# Editing an antibody against a Frankiaceae response regulator receiver

The target is a response regulator receiver protein from Frankiaceae, possibly one domain of a longer chain. The site lies mostly in the latter half of its sequence, where helices, strands and loops present both hydrophobic and charged side chains. The binder is an antibody Fv.

Target sequence: MRAIGTRPYIPGRALIVDDNDMIRTLVSRLLSHDGHEVDAAASVEDALALPVADYHALIIDVRLGAERGTDLIERLRSQDPSMPARCLLLTGGIDDDLPPDVAVLYKPFTADDLSAAVRALGDVQPSGASPR

Starting design: VH: QVQLTESGPGLVAPSQSLSITCTVSGFLLIIYRVHWVRQPPGKGLEWLVVIASERKKYYNSALKSRLSISKDNSKSQVFLKMNSLQTDDTAMYYCARLGTNAYWGQGTTLTVSS VL: DIELTQSPATLSVTPGDSVSLSCRASQSVENRLHWYQQKSHESPRLLIKYASVLESGIPSRFSGSGSGTDFTLSINSVETEDFGMYFCQQLKTSVYTFGGGTKLEIK

The predicted pose of the binder on its target:
């Protein structure tokens, strides 16, 4: 049931992890336009230096230079086994055998695809806000 | 919000094929996998198959030769086919999203009988 | 495919008893093992995630333990609504498997 009022979906904090400057900027702008508070990291190491438990959505490219986004997923899983449910992997790869419990969005994707994917990620969204 | 609903033929003769459709809502097929699981009357759960993408499908190895799976992301539908049905294929057939969280359809009964 | 063997097949108990159900995997699944409860004429219900994490809304009398190949579901002080089937399921690989199930029944 959609919330009665002006905000059926409540954006939260999001993290984009991608070593490509253009993609980080694009995704940050798209999610900020949707009302998210967006942080960005260029590597697994940079992402883990952030307060990862605070993000409602972590958008992670599978390829992160010498490491893979799946390495970050496994690091997050070891901290909290529920973290993968908040992760969305972005991939252009065809032959990846990705973790079966993590959402995946294949490149190319539209801005609407990304927005919908982030909105649909995780099932612990706040209950609908009452009209104000 | 997350819902899965199975739709199938109910009754099928031996040697025929099963075709079942899973219609989903509340999540996107382009980012989440949908699994098929069956349960014969009074028996346990048997996982059948999953589609991750058109190029990534994974099968119960004992049943692989009889199973095929496809999906239409825009229609939010997943399609299961099973060939060469026998009476021991009689079961409840579920589609489900099975990851960190689990969401099951109500199931659809298939009876294989002459 | 990774085989999951559950034991015992049937466990007959009186309400108030504490019980343990076993699930053994044919190879390591690390902690990627879920436990489900299924009552008659219902779809399975997720109880325990990743071997030991209690699903939201599940009573605290349920707990899970183990890793690798040996896993246990424990129920402290069984209540009448707990009778039914219990299944383990691995999600270590994209080819999932379920255990054969343990029936928890009233003695």
């Amino acid at each position: 049931m959609r919330a009665i009022g002006t905000r059926p979906y409540i954006p939260g904090r999001a993290l984009i992890v991608d070593d490509n400057d253009m993609i980080r900027t694009l995704v940050s702008r798209l999610l900020s336009h949707d009302g998210h508070e967006v942080d960005a990291a260029a590597s697994v190491e940079d992402a883990l230096a952030l307060p990862v438990a605070d993000y409602h959505a972590l958008i992670i490219d599978v390829r992160l230079g010498a490491e893979r986004g799946t390495d970050l997923i496994e690091r997050l899983r070891s901290q909290d086994p529920s973290m993968p449910a908040r992760c969305l992997l972005l991939t252009g790869g065809i032959d990846d055998d990705l973790p079966p419990d993590v959402a995946v969005l294949y490149k190319p994707f539209t801005a609407d695809d990304l927005s919908a994917a982030v909105r649909a990620l995780g099932d612990v969204q706040p209950s609908g806000a009452s009209p104000r | 919000q997350v819902q899965l609903t199975e739709s199938g033929p109910g009754l099928v003769a031996p040697s025929q094929s099963l075709s079942i459709t899973c219609t989903v809502s509340g999540f996107l097929l382009i980012i989440y996998r949908v699994h098929w699981v069956r349960q014969p009357p009074g028996k346990g759960l048997e996982w059948l198959v999953v589609i991750a993408s058109e190029r990534k499908k994974y099968y119960n190895s004992a049943l692989k030769s009889r199973l095929s799976i496809s999906k239409d992301n825009s229609k939010s539908q997943v399609f299961l086919k099973m060939n060469s049905l026998q009476t021991d294929d009689t079961a409840m057939y579920y589609c489900a999203r099975l990851g960190t969280n689990a969401y099951w359809g109500q199931g659809t009964t298939l009876t294989v009988s002459s | 495919d990774i085989e999951l063997t559950q034991s015992p097949a049937t466990l007959s108990v009186t309400p108030g008893d504490s019980v343990s159900l076993s699930c053994r995997a044919s190879q390591s699944v690390e902690n990627r093992l879920h436990w489900y409860q299924q009552k008659s004429h219902e779809s399975p219900r997720l109880l325990i995630k990743y071997a030991s994490v209690l699903e939201s809304g599940i009573p605290s009398r349920f707990s899970g333990s183990g890793s690798g190949t040996d896993f246990t579901l424990s129920i402290n002080s069984v209540e009448t609504e707990d009778f039914g089937m219990y299944f383990c399921q691995q999600l270590k690989t994209s080819v999932y498997t379920f255990g054969g199930g343990t029936k928890l029944e009233i003695k």

All structures and binding outcomes here come from computation, and none has been measured.

Numbering runs sequentially along each chain. Binder residues carry a VH or VL label, and residues without one belong to the target. Each trial edits the best design so far, called the parent.

## Trial 1: VL p.Val29Ile

When you put VL p.Val29Ile into the binder, predicted affinity rises. Neither side chain makes a steady target contact from this spot in CDR-L1, so the interface does not explain the gain. The extra methyl group may help support the loop. The edit is carried forward.

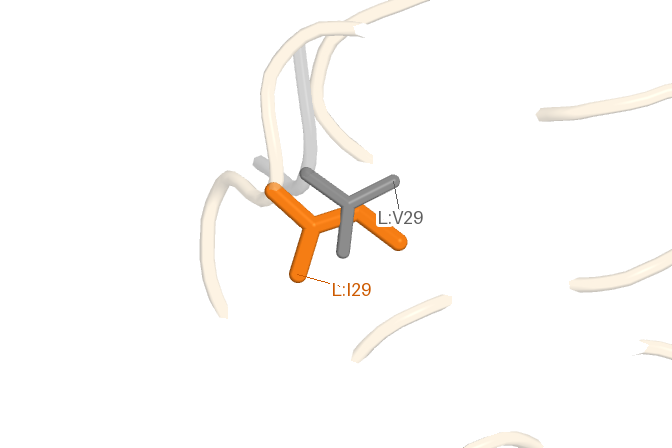
VL p.Val29Ile has no target residue near enough to draw; in the close-ups, old side chains are gray, new ones orange and target residues blue. Dashes in these pictures mark polar contacts in a single prediction; some don't hold up in repeat predictions, and the text doesn't count them.

## Trial 2: VH p.Thr100His

VH p.Thr100His seems binding-neutral in the model. In CDR-H3, threonine rests against Ala85 and hydrogen-bonds to the Asp101 backbone. Histidine keeps Ala85 and reaches Ser82 but gives up the bond, apparently an even trade. The parent stays.

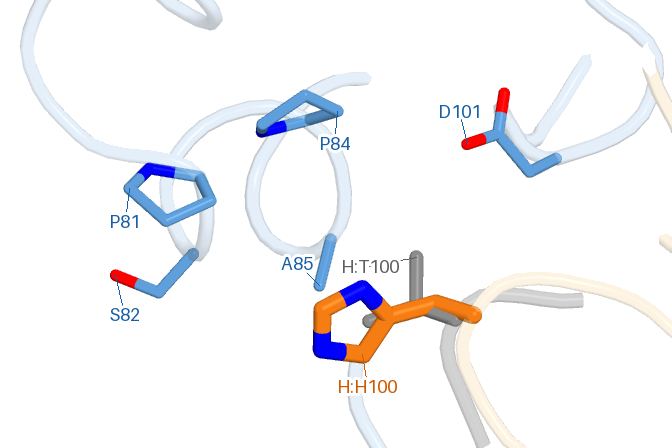
VH p.Thr100His with target Ser82, Ala85 and Asp101.

## Trial 3: VH p.Arg33Pro

VH p.Arg33Pro is predicted to make a much looser binder. The arginine, in CDR-H1, lies against Pro100. With proline, the model finds no reliable binding arrangement, so there are no new contacts to interpret. Proline restricts the backbone and lacks an amide hydrogen, which may distort the loop. The edit is dropped.

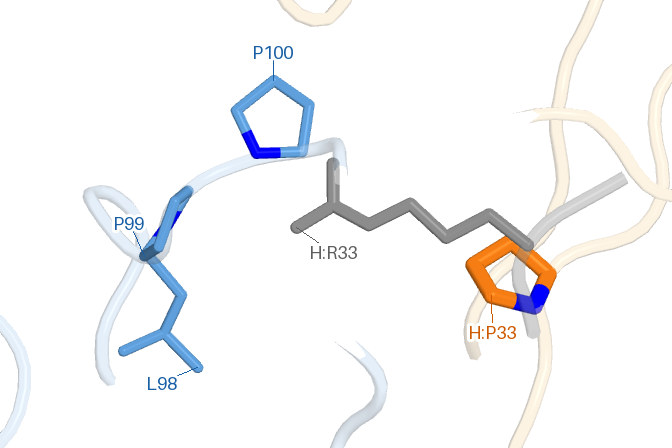
VH p.Arg33Pro with target Leu98, Pro99 and Pro100.

## Trial 4: VH p.Ile30Leu

Here VH p.Ile30Leu raises predicted binding. Both isomers sit against Leu105 and Asp113 from CDR-H1, so the contact partners alone don't account for it. Leucine branches farther from the backbone and may fit this surface more comfortably. This design becomes the parent.

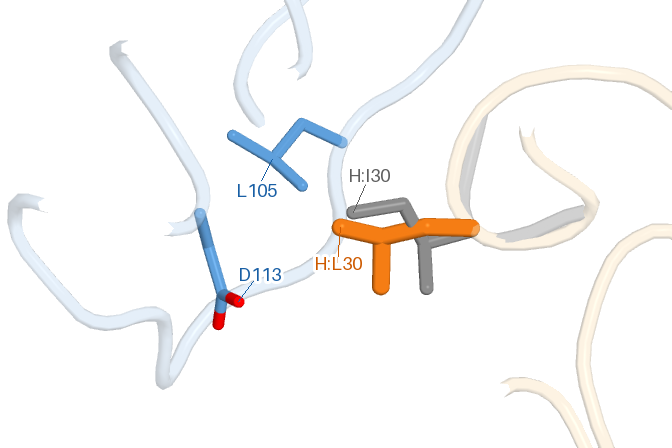
VH p.Ile30Leu with target Leu105 and Asp113.

## Trial 5: VH p.Lys56Asn

With VH p.Lys56Asn, the binder falls far short of the parent in the model. Lysine extends from CDR-H2 to hydrogen-bond with the Asp95 backbone, whereas asparagine settles against Tyr106. The shorter, neutral side chain probably cannot reach that acidic loop. Lysine stays.

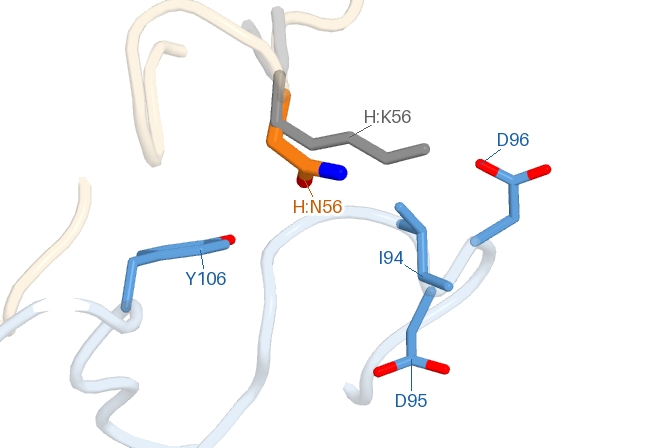
VH p.Lys56Asn with target Ile94, Asp95, Asp96 and Tyr106.

## Trial 6: VL p.Tyr50Leu

Put VL p.Tyr50Leu into the binder and predicted affinity falls sharply. The CDR-L2 tyrosine hydrogen-bonds to Asp101, while leucine has no hydroxyl and only grazes Pro81. VH Thr100 picks up a bond to Asp101, but this apparently cannot make up for the tyrosine. The parent is unchanged.

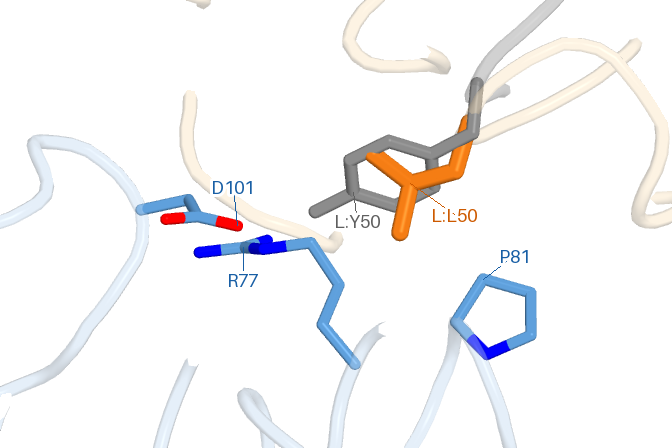
VL p.Tyr50Leu with target Arg77, Pro81 and Asp101.

## Trial 7: VH p.Gly99Lys

VH p.Gly99Lys seems to hurt modelled binding badly. The CDR-H3 glycine only brushes Asp101, and lysine presses against it without forming a salt bridge. Meanwhile, VH Arg97 loses its salt bridge to Asp123, VH Tyr103 loses its hydrogen bond to the same residue, and VH Tyr32 switches its backbone bond from Gly122 to Ala120. Disturbing this polar network probably outweighs the new contact. Glycine stays.

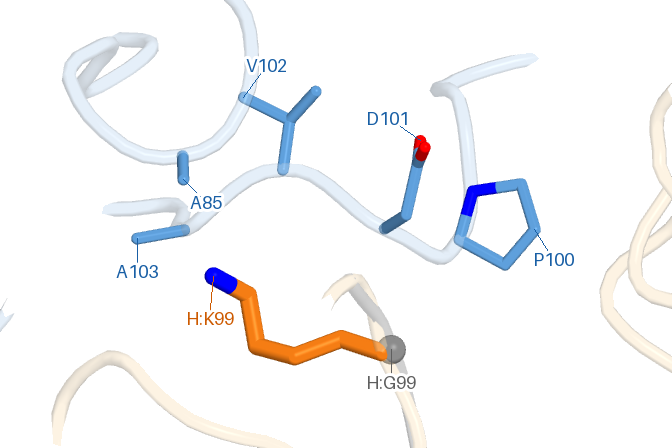
VH p.Gly99Lys with target Pro100, Asp101, Val102 and Ala103.

## Trial 8: VH p.Leu30Lys

VH p.Leu30Lys likely makes a far looser binder than the parent, by the model's estimate. Lysine forms a salt bridge with Asp113 but abandons Leu105. VH Leu28 also leaves Ala120, and the hydrogen bonds to Gly122 and Asp123 disappear, although VL Tyr50 and VL Val53 gain contact with Pro81. Hydrophobic packing seems worth more here than a charge pair. The edit is discarded.

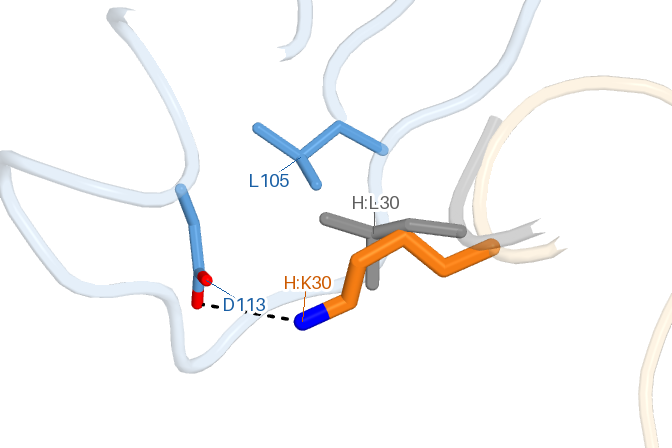
VH p.Leu30Lys with target Leu105 and Asp113.

## Trial 9: VH p.Tyr103Arg

Here VH p.Tyr103Arg greatly lowers predicted binding. The CDR-H3 tyrosine lies against Asp123 and hydrogen-bonds to it. Arginine, despite its complementary charge, holds no lasting contact.

The neighboring VH Arg97 loses its salt bridge, perhaps because the two positive charges repel. VH Tyr32 lets go of Gly122, and VH Thr100 of Ala85. New backbone bonds from VH Arg33 to Pro99 and Val102, and packing of VH Ala52 on Tyr106, do not compensate. The parent stays.

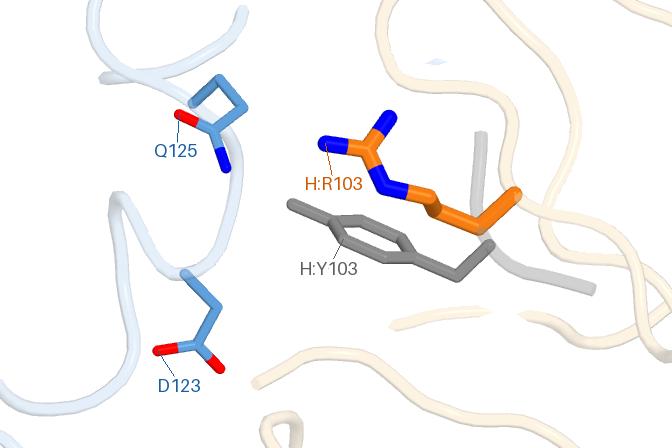
VH p.Tyr103Arg with target Asp123 and Gln125.

## Trial 10: VH p.Tyr32Phe

With VH p.Tyr32Phe, predicted binding is far below the parent's. Phenylalanine keeps the CDR-H1 ring against Ala103 but lacks the hydroxyl that bonds to the Gly122 backbone. VH Tyr103 also loses its hold on Asp123, suggesting that this one hydroxyl helps position a whole stretch of target loop. Tyrosine is retained.

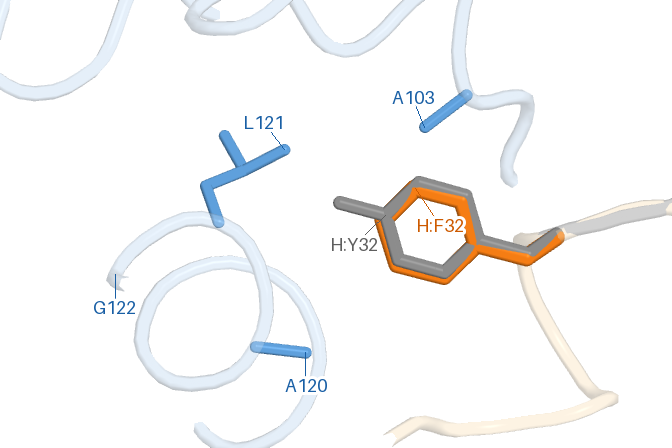
VH p.Tyr32Phe with target Ala103, Ala120, Leu121 and Gly122.

## Trial 11: VL p.Leu91Asp

When VL p.Leu91Asp goes in, predicted affinity drops steeply. Leucine in CDR-L3 lightly touches Pro100 and Asp101, and aspartate only skims Pro100. The binder shifts on the target, and VH Tyr32 and VH Tyr103 lose their bonds to Gly122 and Asp123. Placing a negative charge near Asp101 is a plausible cause. The edit is dropped.

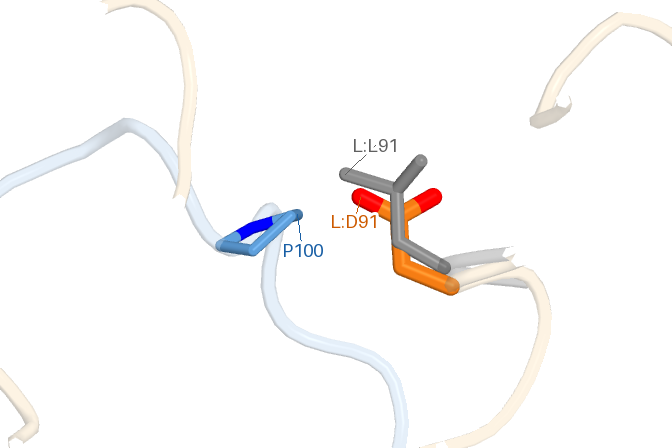
VL p.Leu91Asp with target Pro100, the old binder laid onto the new pose.

## Trial 12: VH p.Ser53His

VH p.Ser53His seems to help binding in the model. From CDR-H2, serine contacts only Tyr106, while histidine contacts both Tyr106 and Ile94. Its flat ring probably covers surface that serine is too small to reach. This is the new parent.

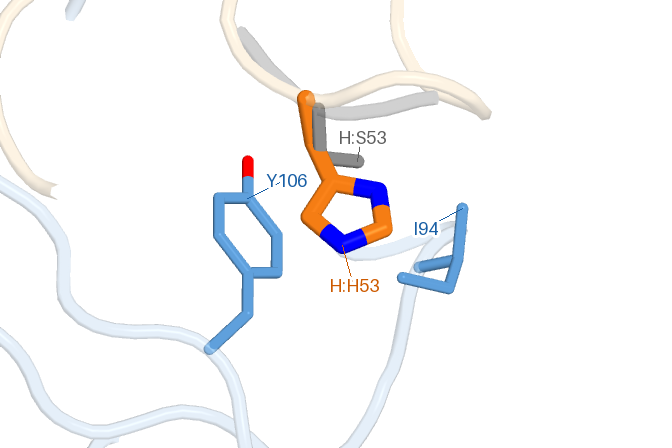
VH p.Ser53His with target Ile94 and Tyr106.

## Trial 13: VH p.Ile31Met

VH p.Ile31Met is expected to make a looser binder. Isoleucine in CDR-H1 nestles among Leu88, Ala103, Val104, Leu105 and Ala117. Methionine keeps Leu88, Ala117 and the backbone-to-backbone hydrogen bond with Val104, and adds Leu121, but no longer packs along Ala103 to Leu105.

VH Arg33 gains a bond to the Leu98 backbone and VH Arg55 meets Ile94. Even so, the branched side chain appears to suit this pocket better, and isoleucine stays.

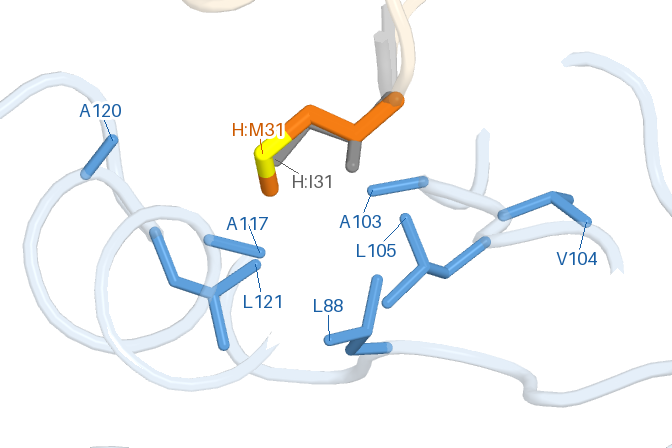
VH p.Ile31Met with target Leu88, Ala103, Val104, Leu105, Ala117 and Leu121.

## Trial 14: VH p.Leu30His

Here VH p.Leu30His lowers predicted binding. Leucine's packing against Leu105 and Asp113 gives way to glancing contacts with those residues and Val104, and VH Tyr32 loses its Gly122 bond. Taken with the isoleucine and lysine results, this suggests a preference for an aliphatic side chain. Leucine stays.

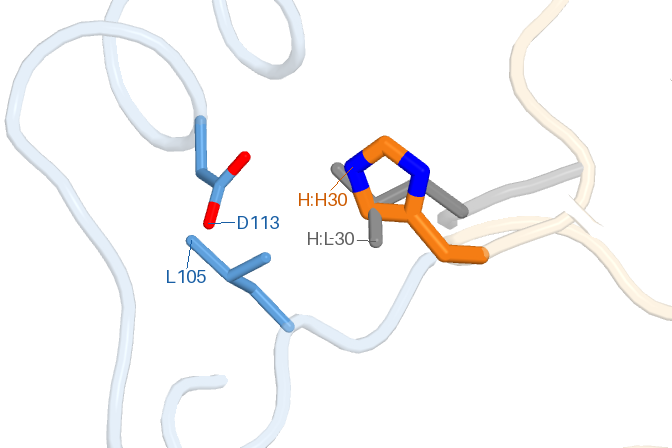
VH p.Leu30His with target Leu105 and Asp113.

## Trial 15: VH p.His53Arg

With VH p.His53Arg, the binder is predicted to underperform the parent. Arginine keeps Tyr106 but misses Ile94, while VH Tyr32 loses Gly122 and VH Arg33 loses Pro100. A long, charged side chain may sit less well here than a ring. The edit is not kept.

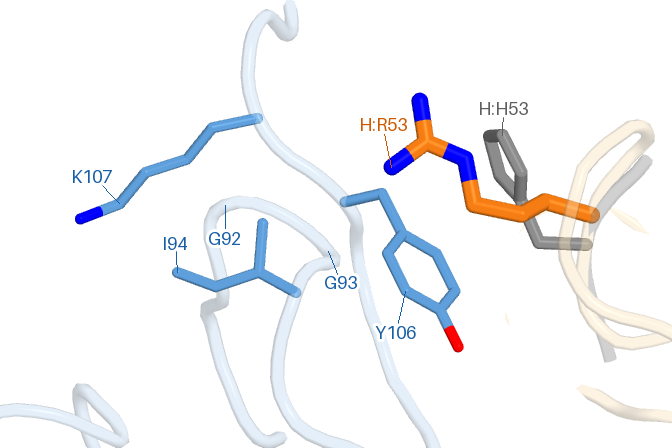
VH p.His53Arg with target Ile94, Tyr106 and Lys107.

## Trial 16: VH p.Gly99Tyr

Put VH p.Gly99Tyr into the binder and predicted affinity holds. Where glycine just brushes Asp101, tyrosine lies against Asp101 and Val102. VL Tyr96 gains a bond to the Pro100 backbone as VH Arg33 loses its contact with that residue. Size alone therefore seems unlikely to explain lysine's poor result here. The parent remains.

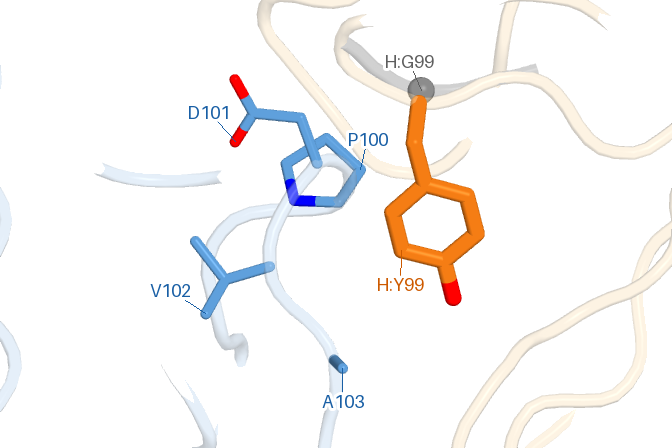
VH p.Gly99Tyr with target Pro100, Asp101 and Val102.

## Trial 17: VH p.His53Trp

VH p.His53Trp seems to leave modelled binding about where it was. Tryptophan keeps Tyr106 and exchanges Ile94 for Gly93. Either aromatic ring appears to suit this spot, with no benefit from the larger one. Histidine stays.

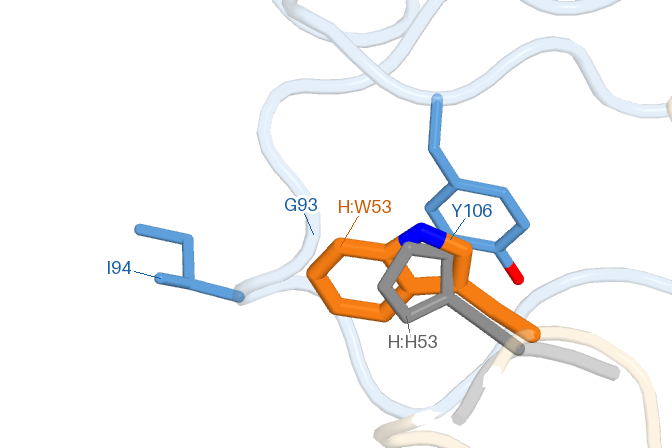
VH p.His53Trp with target Gly93, Ile94 and Tyr106.

## The final design

The best design carries VL p.Val29Ile + VH p.Ile30Leu + VH p.Ser53His. It is predicted to bind far better than the starting design, and its interface is modelled with confidence.

Final sequence: VH: QVQLTESGPGLVAPSQSLSITCTVSGFLLLIYRVHWVRQPPGKGLEWLVVIAHERKKYYNSALKSRLSISKDNSKSQVFLKMNSLQTDDTAMYYCARLGTNAYWGQGTTLTVSS VL: DIELTQSPATLSVTPGDSVSLSCRASQSIENRLHWYQQKSHESPRLLIKYASVLESGIPSRFSGSGSGTDFTLSINSVETEDFGMYFCQQLKTSVYTFGGGTKLEIK

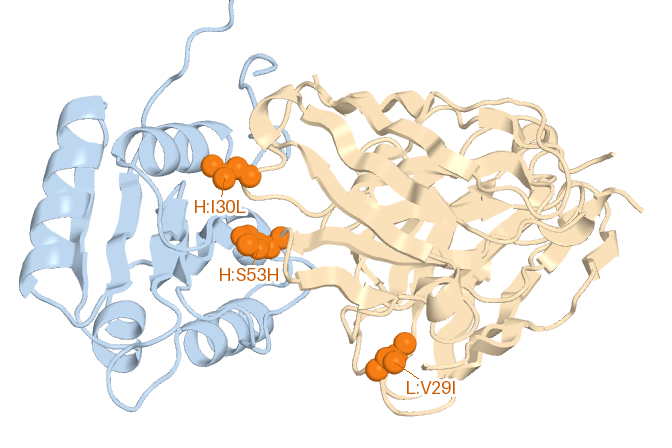
The final complex, with the target pale blue, the binder pale orange and the side chains changed from the start as orange spheres.

## What this target wants from a binder

The predictions favor aliphatic CDR-H1 side chains on the hydrophobic surface: VH Leu30 against Leu105, and branched VH Ile31 between Leu88, the Val104 strand and Ala117. VH Leu28, never varied, covers Ala116 and Ala120. In CDR-H2, they favor an aromatic ring at VH position 53 beside Tyr106, and the long VH Lys56, which ends up against Ile94. Away from the contacts, they prefer isoleucine to valine at VL position 29.

The polar anchors are VH Tyr32 to the Gly122 backbone, VH Arg97 to Asp123 and VL Tyr50 to Asp101. The predictions also favor keeping VH Arg33 by Pro100, VL Leu91, and VH Tyr103, although that tyrosine's Asp123 contact is absent from the final model.

They disfavor removing the anchoring hydroxyls, proline at VH position 33 and an acid near Asp101. They also argue against adding a positive charge just because a target aspartate is close: at VH positions 30, 99 and 103, doing so disrupts the bonds to Gly122 and Asp123 and greatly weakens predicted binding.